Side-Chain Chemistry at the Interface of a Nanobody and Ribosome-Binding Factor A

The target is ribosome-binding factor A from an unclassified member of Candidatus Omnitrophota, a small protein whose bacterial relatives help the small ribosomal subunit mature. The site considered here poses a mixed chemical problem: a helix studded with glutamates and tyrosines lies beside a polar loop and a few greasy side chains. A binder must satisfy charge, hydrogen bonding and hydrophobic contact within one small area. All structures and binding outcomes below are computed predictions; none comes from an assay.

Target sequence: MATDKRCLRVAEFIRQEAAQVLQRLDNPDNQFFTITRVKVKKDLKSAIIYFSVLGGEEEKNETLSYLEEVSSYLRREIGKGMHIRYIPELYFRFDPSIEGSARIAELLKMAKK
Starting nanobody sequence: QVQLQESGGGLVQAGGSLTLSCAVSGLTSENIIIGWFRQAPGKEREFVAAIRLVSDGTYYTDSVKGRFTISRDNAKNTVFLQMNSLKPEDTAVYYCAAINTIFPSYIYKPEKYSYWGQGTQVTVSS

Modelled complex:
Amino acid sequence: MATDKRCLRVAEFIRQEAAQVLQRLDNPDNQFFTITRVKVKKDLKSAIIYFSVLGGEEEKNETLSYLEEVSSYLRREIGKGMHIRYIPELYFRFDPSIEGSARIAELLKMAKK
Amino acid sequence: QVQLQESGGGLVQAGGSLTLSCAVSGLTSENIIIGWFRQAPGKEREFVAAIRLVSDGTYYTDSVKGRFTISRDNAKNTVFLQMNSLKPEDTAVYYCAAINTIFPSYIYKPEKYSYWGQGTQVTVSS
Repeated sequence: MATDKRCLRVAEFIRQEAAQVLQRLDNPDNQFFTITRVKVKKDLKSAIIYFSVLGGEEEKNETLSYLEEVSSYLRREIGKGMHIRYIPELYFRFDPSIEGSARIAELLKMAKK
Repeated sequence: QVQLQESGGGLVQAGGSLTLSCAVSGLTSENIIIGWFRQAPGKEREFVAAIRLVSDGTYYTDSVKGRFTISRDNAKNTVFLQMNSLKPEDTAVYYCAAINTIFPSYIYKPEKYSYWGQGTQVTVSS
């Protein structure tokens, strides 16, 4: 079992790399979600990537479906920068936080332009 | 600019097979979906199958599942539609098309696609 400090360092690395990879894949005109936080389990075998979206339930489901589809590619790209024996399996969950709501409102203003 | 060119159409007996090819050039993004649509005389264009190039994720309309397979050639930027167990109802002009979207629901909608080939005729005789 890894320490809390190690889990946090791995989670921050995954968050940064996932955001960069997804940004390279996404068309700027279609930006309606963002990666908010990552939690890595103590065995370092799985990671939960939280996201928030612009819009309602339909947009949540579309984003989840997309992330699930590209997850193997994303895991490979993240793994290129990791110096550990095993790259965690990636799981995705919607982030319902109040900060996600404020971020969604800002993205809505940008998309209207 | 993205350019698409279909080939492989022709006349085939019911129960037969054809492979359609879509040569793709001018791609500027890895997150491109290549889709196949078809249009029979007097009907609207309808979705057949699609593949997301970065993930190899595939999509099919219900009437072709189990009979058609979409795939690609990594080396040649070519997308294939293998059509088996062909029926007269499959007779149509087949088009390949391209879209850059993260929205899976857009994959099924011809009006969302930005680039289109000129089409290739497939005729299935009884």

Residues are numbered sequentially along each chain shown. On the target, the helices supply E59, E62, T63, S65, Y66, E69, V70 and Y73, a strand supplies F33, and a loop runs from L25 to Q31. The starting nanobody meets the helices largely through CDR1 and CDR2, with R52 in a salt bridge to E69, while CDR3 lays I102 and F103 near F32 and F33. Each mutant below is compared with the parent sequence, the best design so far, and replaces it only if predicted to bind better.

1. The first mutant carries I102Y and S105K, both in CDR3. In the parent sequence, I102 packs against the target's F32, F33 and Y66, and S105 hydrogen-bonds to E62 through both its backbone and its side chain. Swapping in I102Y and S105K is predicted to leave the nanobody a weaker binder of the target, so the parent sequence stands. Y102 now reaches N27, Q31 and T63 as well as F33 and Y66, and K105 forms a salt bridge with E58 while keeping its backbone bond to E62. The added contacts do not explain the loss, and the two mutations cannot be separated.

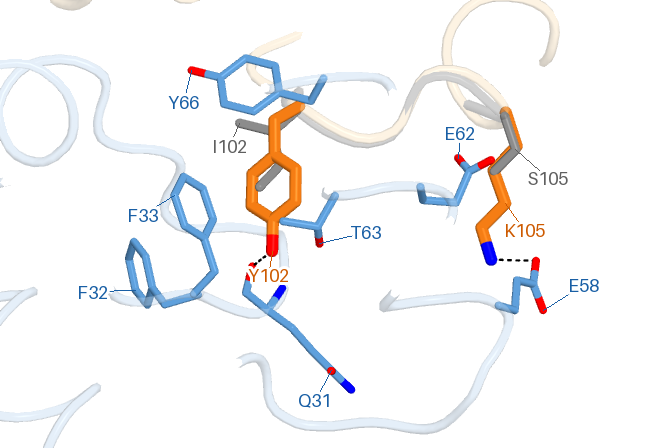
Close-up of I102Y and S105K, with the old side chains in gray, the new ones in orange and the target's Q31, F32, F33, E58, E62, T63 and Y66 in blue. These views use one predicted model apiece and draw its polar contacts as dashes; a bond that most other predictions lack is treated as absent in the text.

2. The next mutation is V54W, in CDR2, where V54 packs against the target's Y73. Against the parent sequence, V54W likely loses on binding, and by a wide margin; V54 is retained. The model finds no dependable placement for the mutant, so its new contacts cannot be read. The large indole is probably too bulky for this spot.

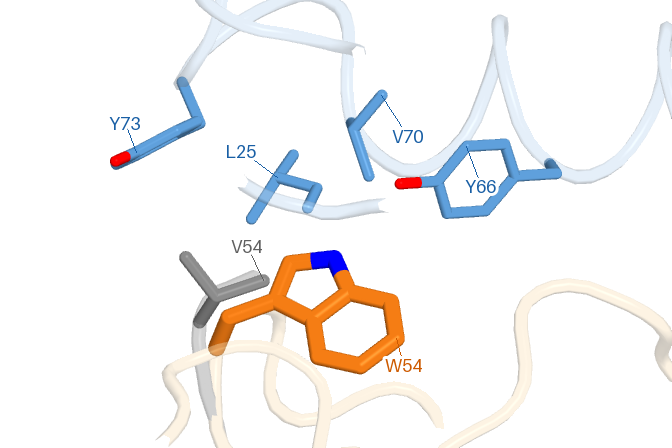
Close-up of V54W, with the target's L25, Y66, V70 and Y73.

3. The same CDR2 position receives V54I, again replacing a valine that touches only Y73. With this mutation, binding to the target rises, per the model, and V54I enters the parent sequence. I54 packs against L25 and V70 as well as Y73, and E30 gains a salt bridge with the target's R24. Isoleucine is slightly larger than valine and equally nonpolar, which likely suits this greasy trio.

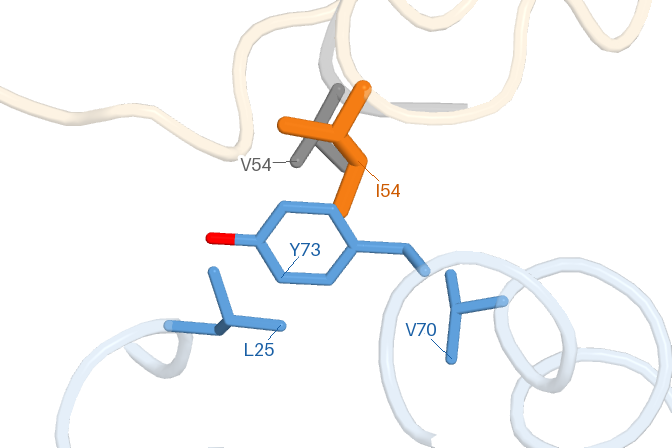
Close-up of V54I, with the target's L25, V70 and Y73.

4. This mutant combines G57K in CDR2 with N100F in CDR3. G57 only grazes the target's E69, and N100 lightly brushes L25, N27 and N30. Swapping in G57K and N100F is predicted to leave the nanobody a weaker binder of the target, and the parent sequence is unchanged. K57 packs against E69, but F100 holds no lasting contact, and E30 loses its bonds to R24 and Y73. A nonpolar ring probably gains little beside a polar loop, though the pair leaves each mutation's share unknown.

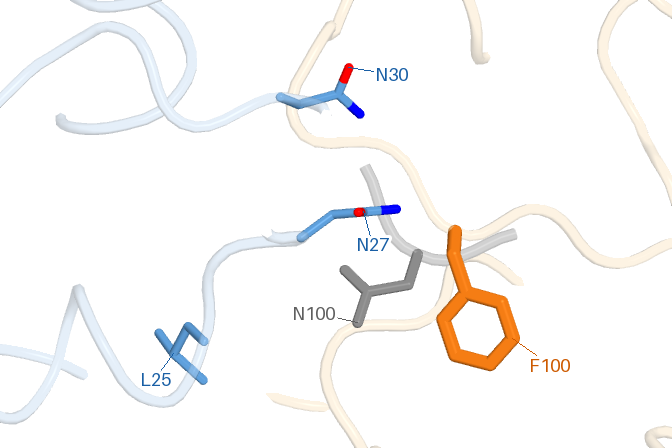
Close-up of N100F, with the target's L25, N27 and N30.

5. I54Y returns to CDR2, where I54 packs against the target's L25, V70 and Y73. Against the parent sequence, I54Y likely loses on binding, again by a wide margin, and I54 stays. The nanobody adopts a different pose in which Y54 keeps no steady contact with the target. As with tryptophan, the aromatic side chain is probably too large here.

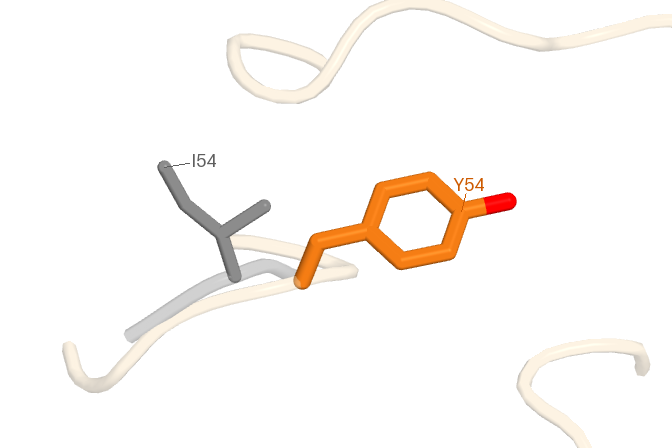
Close-up of I54Y, with the old binder laid onto the new pose and no target residue close enough to be drawn.

6. Here N31G in CDR1 is joined by G57Y in CDR2. N31 packs against the target's L25 and hydrogen-bonds to Y66, while G57 merely grazes E69. With both mutations in place, binding to the target drops, per the model, so neither is kept. G31 retains only a slight touch on L25. Y57 packs against E69, yet R52 loses its packing there and E30 its salt bridge with R24. Glycine has no side chain with which to replace the bond to Y66, a likely part of the cost.

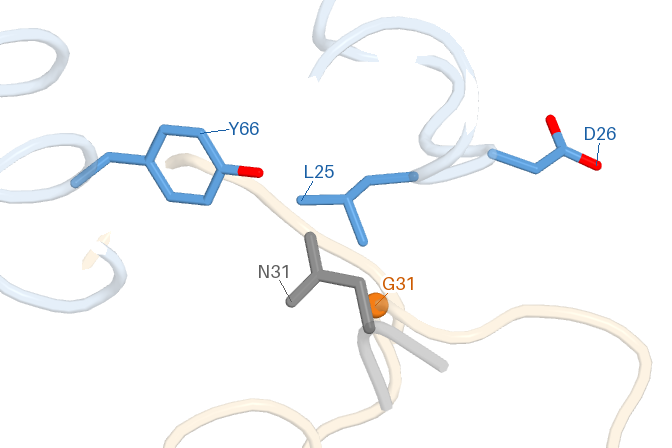
Close-up of N31G, with the target's L25, D26 and Y66.

7. Two neighboring CDR2 mutations come together, I54Y and S55R. I54 packs against the target's L25, V70 and Y73; S55 both packs against E69 and hydrogen-bonds to it. Swapping in I54Y and S55R is predicted to leave the nanobody a far weaker binder of the target, and the parent sequence carries on. The pose shifts, and neither new side chain holds a steady contact. K109 finds a salt bridge with E58 and F103 reaches E59, but the CDR1 contacts of E30 and N31 suffer. The bulk of Y54 is a likely contributor, given the previous result at that position; the effect of S55R is not isolated.

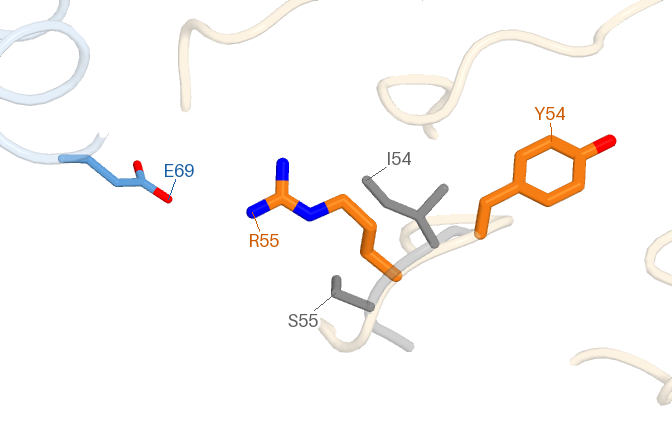
Close-up of I54Y and S55R, with the old binder laid onto the new pose and the target's E69.

8. G57R in CDR2 is paired with F103L in CDR3. G57 grazes the target's E69, and F103 packs against N30, F32 and E62. Against the parent sequence, G57R and F103L together likely lose on binding, and the parent sequence is kept. R57 packs against E69, while L103 holds E62 but exchanges N30 and F32 for D29 and Q31. Leucine lacks the aromatic face of phenylalanine, which may matter, but the contacts do not settle which mutation is at fault.

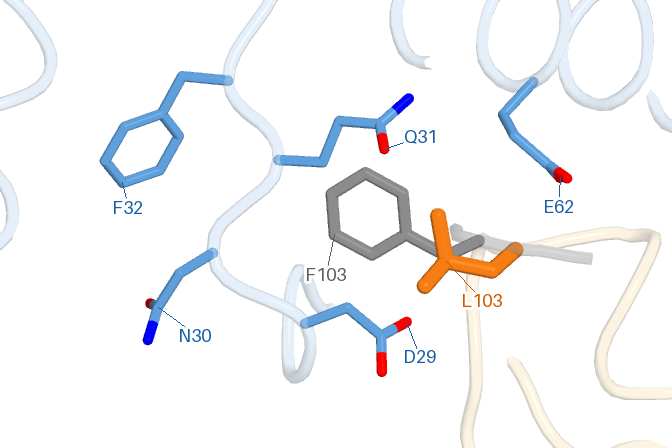
Close-up of F103L, with the target's D29, N30, Q31, F32 and E62.

9. This mutant joins E30S in CDR1 to R52F in CDR2. E30 forms a salt bridge with the target's R24 and a hydrogen bond to Y73; R52 packs against Y66 and E69 and pairs its charge with E69. With both mutations, binding to the target rises, per the model, and both pass into the parent sequence. F52 still packs against Y66 and E69, without the salt bridge. S30, S29 and N31 all now hydrogen-bond to D26, though some packing by N31, I54 and I102 is lost. Removing a negative charge near D26 may ease this approach, but the gain belongs to the pair.

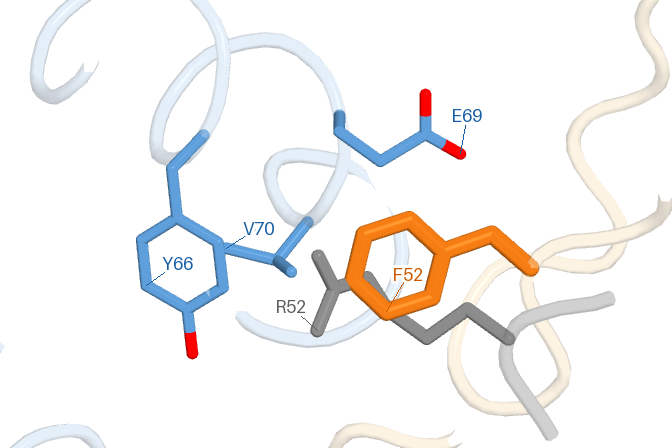
Close-up of R52F, with the target's Y66, E69 and V70.

10. N100F now stands alone in CDR3. In the new parent sequence, N100 hydrogen-bonds to the target's D26 and packs against P28. Swapping in N100F is predicted to leave the nanobody a far weaker binder of the target, so N100 remains. F100 only skims N27 and N30, and the bonds from S29 and N31 to D26 largely disappear, despite added packing by N31, I102 and P104. Phenylalanine cannot make the side-chain hydrogen bond that asparagine offers D26.

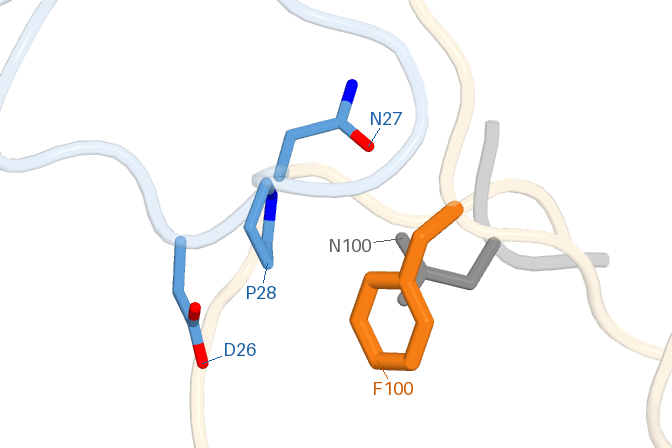
Close-up of N100F, with the target's D26, N27 and P28.

11. N100F is next combined with F103Y, also in CDR3. N100 bonds to the target's D26 and packs against P28, and F103 packs against D29, Q31 and E62. Against the parent sequence, N100F and F103Y together likely lose on binding by a wide margin, and neither is adopted. F100 keeps P28 but not the bond to D26; Y103 keeps D29 and E62. The lost polar contact at position 100 again offers a plausible reason.

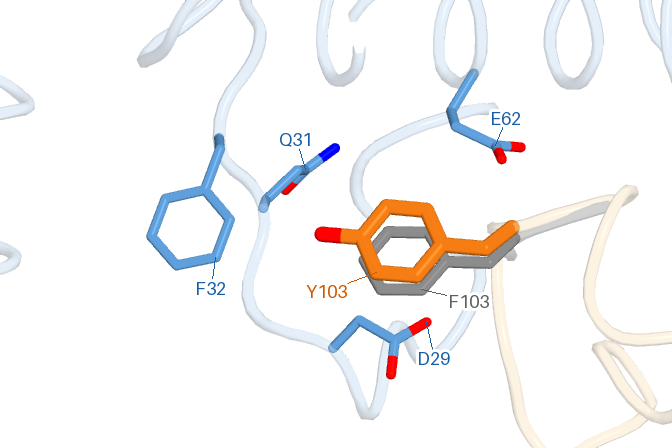
Close-up of F103Y, with the target's D29, Q31, F32 and E62.

12. S55T and G57K are both CDR2 mutations. S55 hydrogen-bonds to the target's E69 and packs against it, while G57 barely reaches the same glutamate. With the two in place, binding to the target drops sharply, per the model, and the parent sequence holds. T55 preserves the bond to E69 and adds V70, and K57 packs against E69. Meanwhile S29 and N31 lose bonds to D26, which may outweigh the local gains. The two mutations share the result.

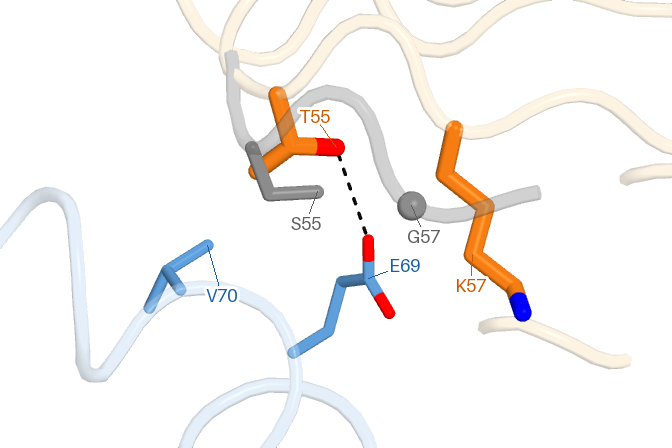
Close-up of S55T and G57K, with the target's E69 and V70.

13. S55T reappears, now with N100F in CDR3. S55 bonds to and packs against the target's E69; N100 bonds to D26 and packs against P28. Swapping in S55T and N100F is predicted to leave the nanobody a far weaker binder of the target, and the parent sequence is retained. T55 keeps its bond to E69 and packs against V70, whereas F100 keeps P28 alone. Loss of the polar link to D26 fits the decline, while the share of S55T stays open.

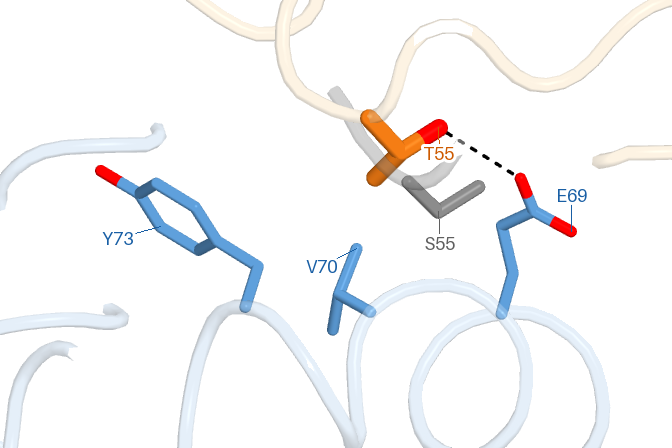
Close-up of S55T, with the target's E69, V70 and Y73.

14. N31I is a single mutation in CDR1. N31 hydrogen-bonds to the target's D26 through both backbone and side chain, and its side chain also bonds to Y66 and packs against it. Against the parent sequence, N31I likely loses on binding by a wide margin, and N31 is kept. I31 packs against L25, N27 and Y66, but none of the bonds of N31 survives, and N100 also loses its bond to D26. A nonpolar side chain cannot replace asparagine's polar contacts, the likeliest reason for the drop.

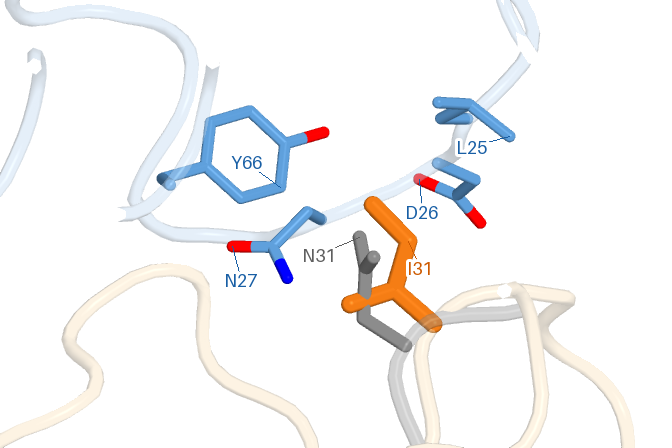
Close-up of N31I, with the target's L25, D26, N27 and Y66.

15. F103Y is taken alone in CDR3, where F103 packs against the target's D29, Q31 and E62. With this mutation, binding to the target holds steady, per the model; without a gain, the parent sequence keeps F103. Y103 packs against the same three residues and adds a hydrogen bond to Q31. The two aromatic rings are close in size, which probably explains why the exchange costs nothing, though the extra bond brings no visible benefit.

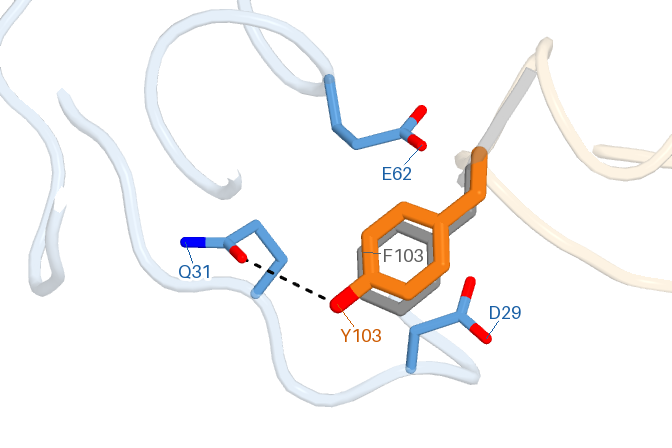
Close-up of F103Y, with the target's D29, Q31 and E62.

16. F52R in CDR2 is combined with N100F in CDR3. F52 packs against the target's Y66 and E69, and N100 bonds to D26 and packs against P28. Swapping in F52R and N100F is predicted to leave the nanobody a weaker binder of the target, and both original residues stay. R52 regains the salt bridge with E69, but F100 only brushes D26, N27 and D29, and S29 and N31 lose bonds to D26. The restored charge pair evidently does not offset the rest in the model.

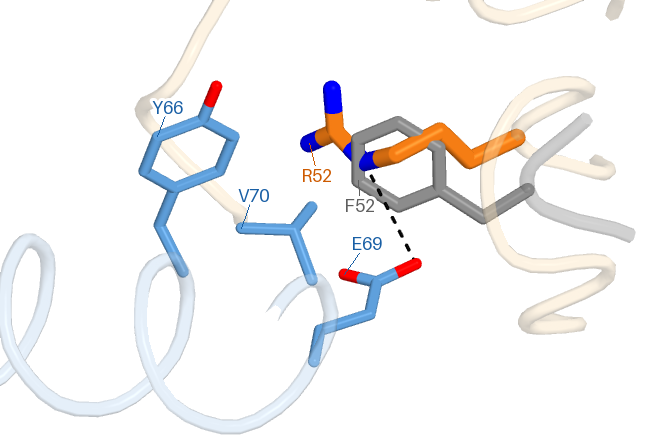
Close-up of F52R, with the target's Y66, E69 and V70.

17. F52R is then made by itself, again replacing a phenylalanine that packs against the target's Y66 and E69. Against the parent sequence, F52R likely loses on binding, so F52 remains. R52 packs against the same two residues and forms the salt bridge with E69, and N31 and I54 pick up contacts with L25 and V70. Bonds from S29 and N31 to D26 are lost. Arginine must give up water to be buried, a cost that phenylalanine largely avoids and that may cancel the value of the charge pair.

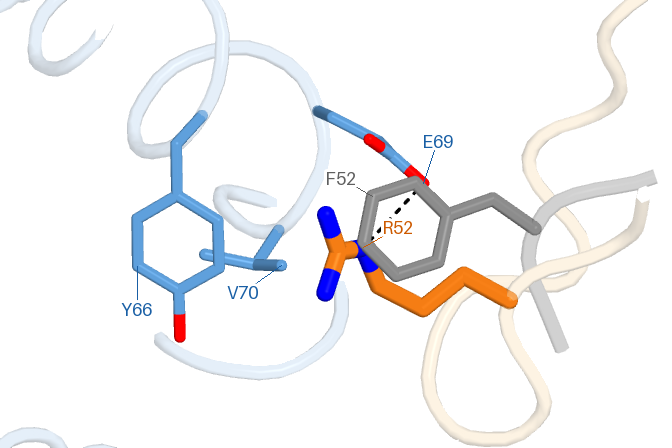
Close-up of F52R, with the target's Y66, E69 and V70.

18. G57K and N100F return together, this time alongside S30 and F52. G57 grazes the target's E69, and N100 bonds to D26 and packs against P28. With both mutations, binding to the target drops sharply, per the model, and the parent sequence is unchanged. K57 packs against E69 and F100 against P28, while N31, F52 and I54 gain nonpolar contacts. The bonds to D26 from N100 and S29 are gone, and those from N31 are reduced. Added packing probably does not make up for lost polar contacts.

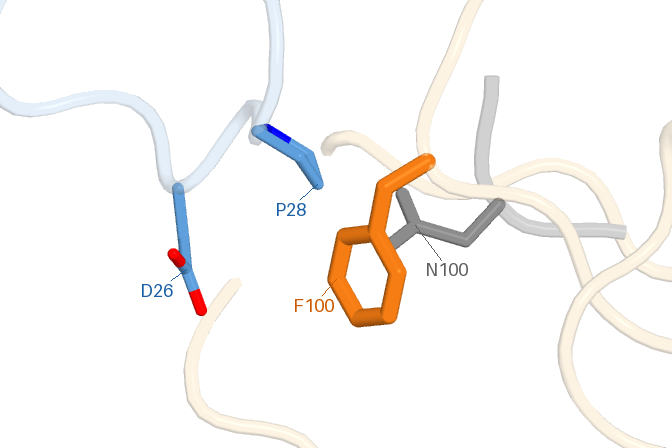
Close-up of N100F, with the target's D26 and P28.

19. The last mutant pairs F103Y with I107A, both in CDR3. F103 packs against the target's D29, Q31 and E62; I107 has no steady contact with the target. Swapping in F103Y and I107A is predicted to leave the nanobody a stronger binder of the target, and both mutations are carried forward. Y103 packs against Q31 and E62, A107 still touches nothing on the target, and N31 gains bonds to N27 and the backbone of L25. Since F103Y alone changes little, I107A appears to matter in this pairing, but the contacts do not show how.

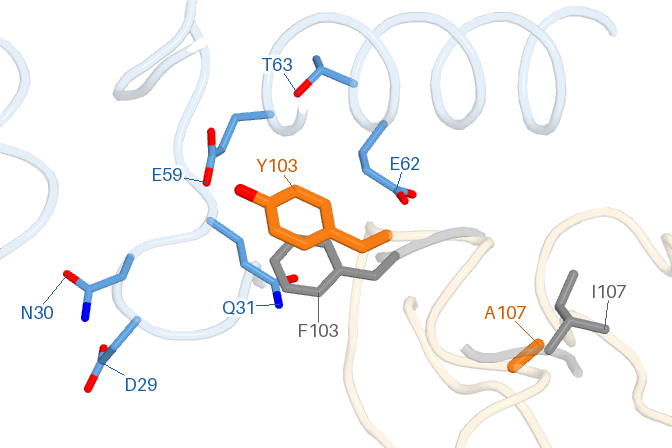
Close-up of F103Y and I107A, with the target's D29, N30, Q31, E59, E62 and T63.

The nineteenth mutant is the best design overall, and its predicted binding is far better than that of the starting nanobody. It carries E30S, R52F, V54I, F103Y and I107A.

Final nanobody sequence: QVQLQESGGGLVQAGGSLTLSCAVSGLTSSNIIIGWFRQAPGKEREFVAAIFLISDGTYYTDSVKGRFTISRDNAKNTVFLQMNSLKPEDTAVYYCAAINTIYPSYAYKPEKYSYWGQGTQVTVSS

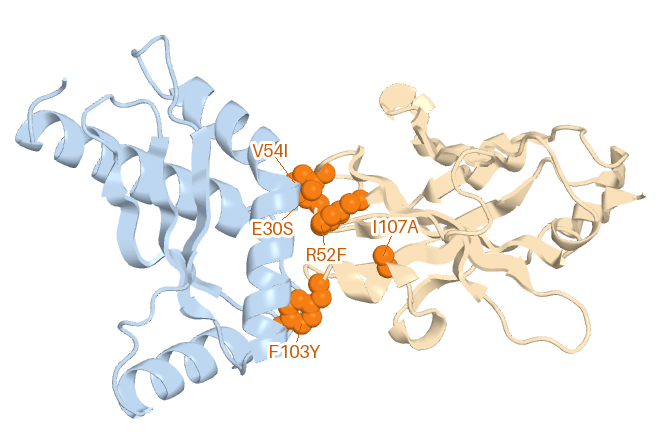
The whole final complex, with the target in pale blue, the binder in pale orange and the side chains that differ from the start as orange spheres.

Taken together, the predictions favor a binder that is nonpolar in a few places and polar opposite the loop. Position 54 wants a compact aliphatic side chain: isoleucine fits among L25, V70 and Y73 better than valine, and tryptophan and tyrosine are best avoided. Position 52 favors phenylalanine over arginine once S30 is present, so a salt bridge with E69 is not a sufficient goal in itself. The separate value of E30S remains untested.

Opposite the loop, positions 31 and 100 favor asparagine. Isoleucine at 31 and phenylalanine at 100 each cost much predicted binding when tried alone, and phenylalanine at 100 does no better in any combination. Position 103 accepts either phenylalanine or tyrosine; leucine is doubtful, having been tried only beside G57R. Alanine at 107 is favored together with Y103, although it lies away from the contacts.

Other lessons are weaker. S55 and Y59 both bond to E69, and S105 bonds to E62, so small or polar side chains suit these glutamates. Replacements at 55, 102 and 105 appear only in losing combinations, and Y59 is never varied. Lysine, arginine and tyrosine at 57 all reach E69, yet every mutant carrying them is predicted to bind less well, always with a second mutation present. Keeping G57 is therefore the cautious choice. Across the site, the predictions warn against trading polar contacts with D26 for extra bulk or charge.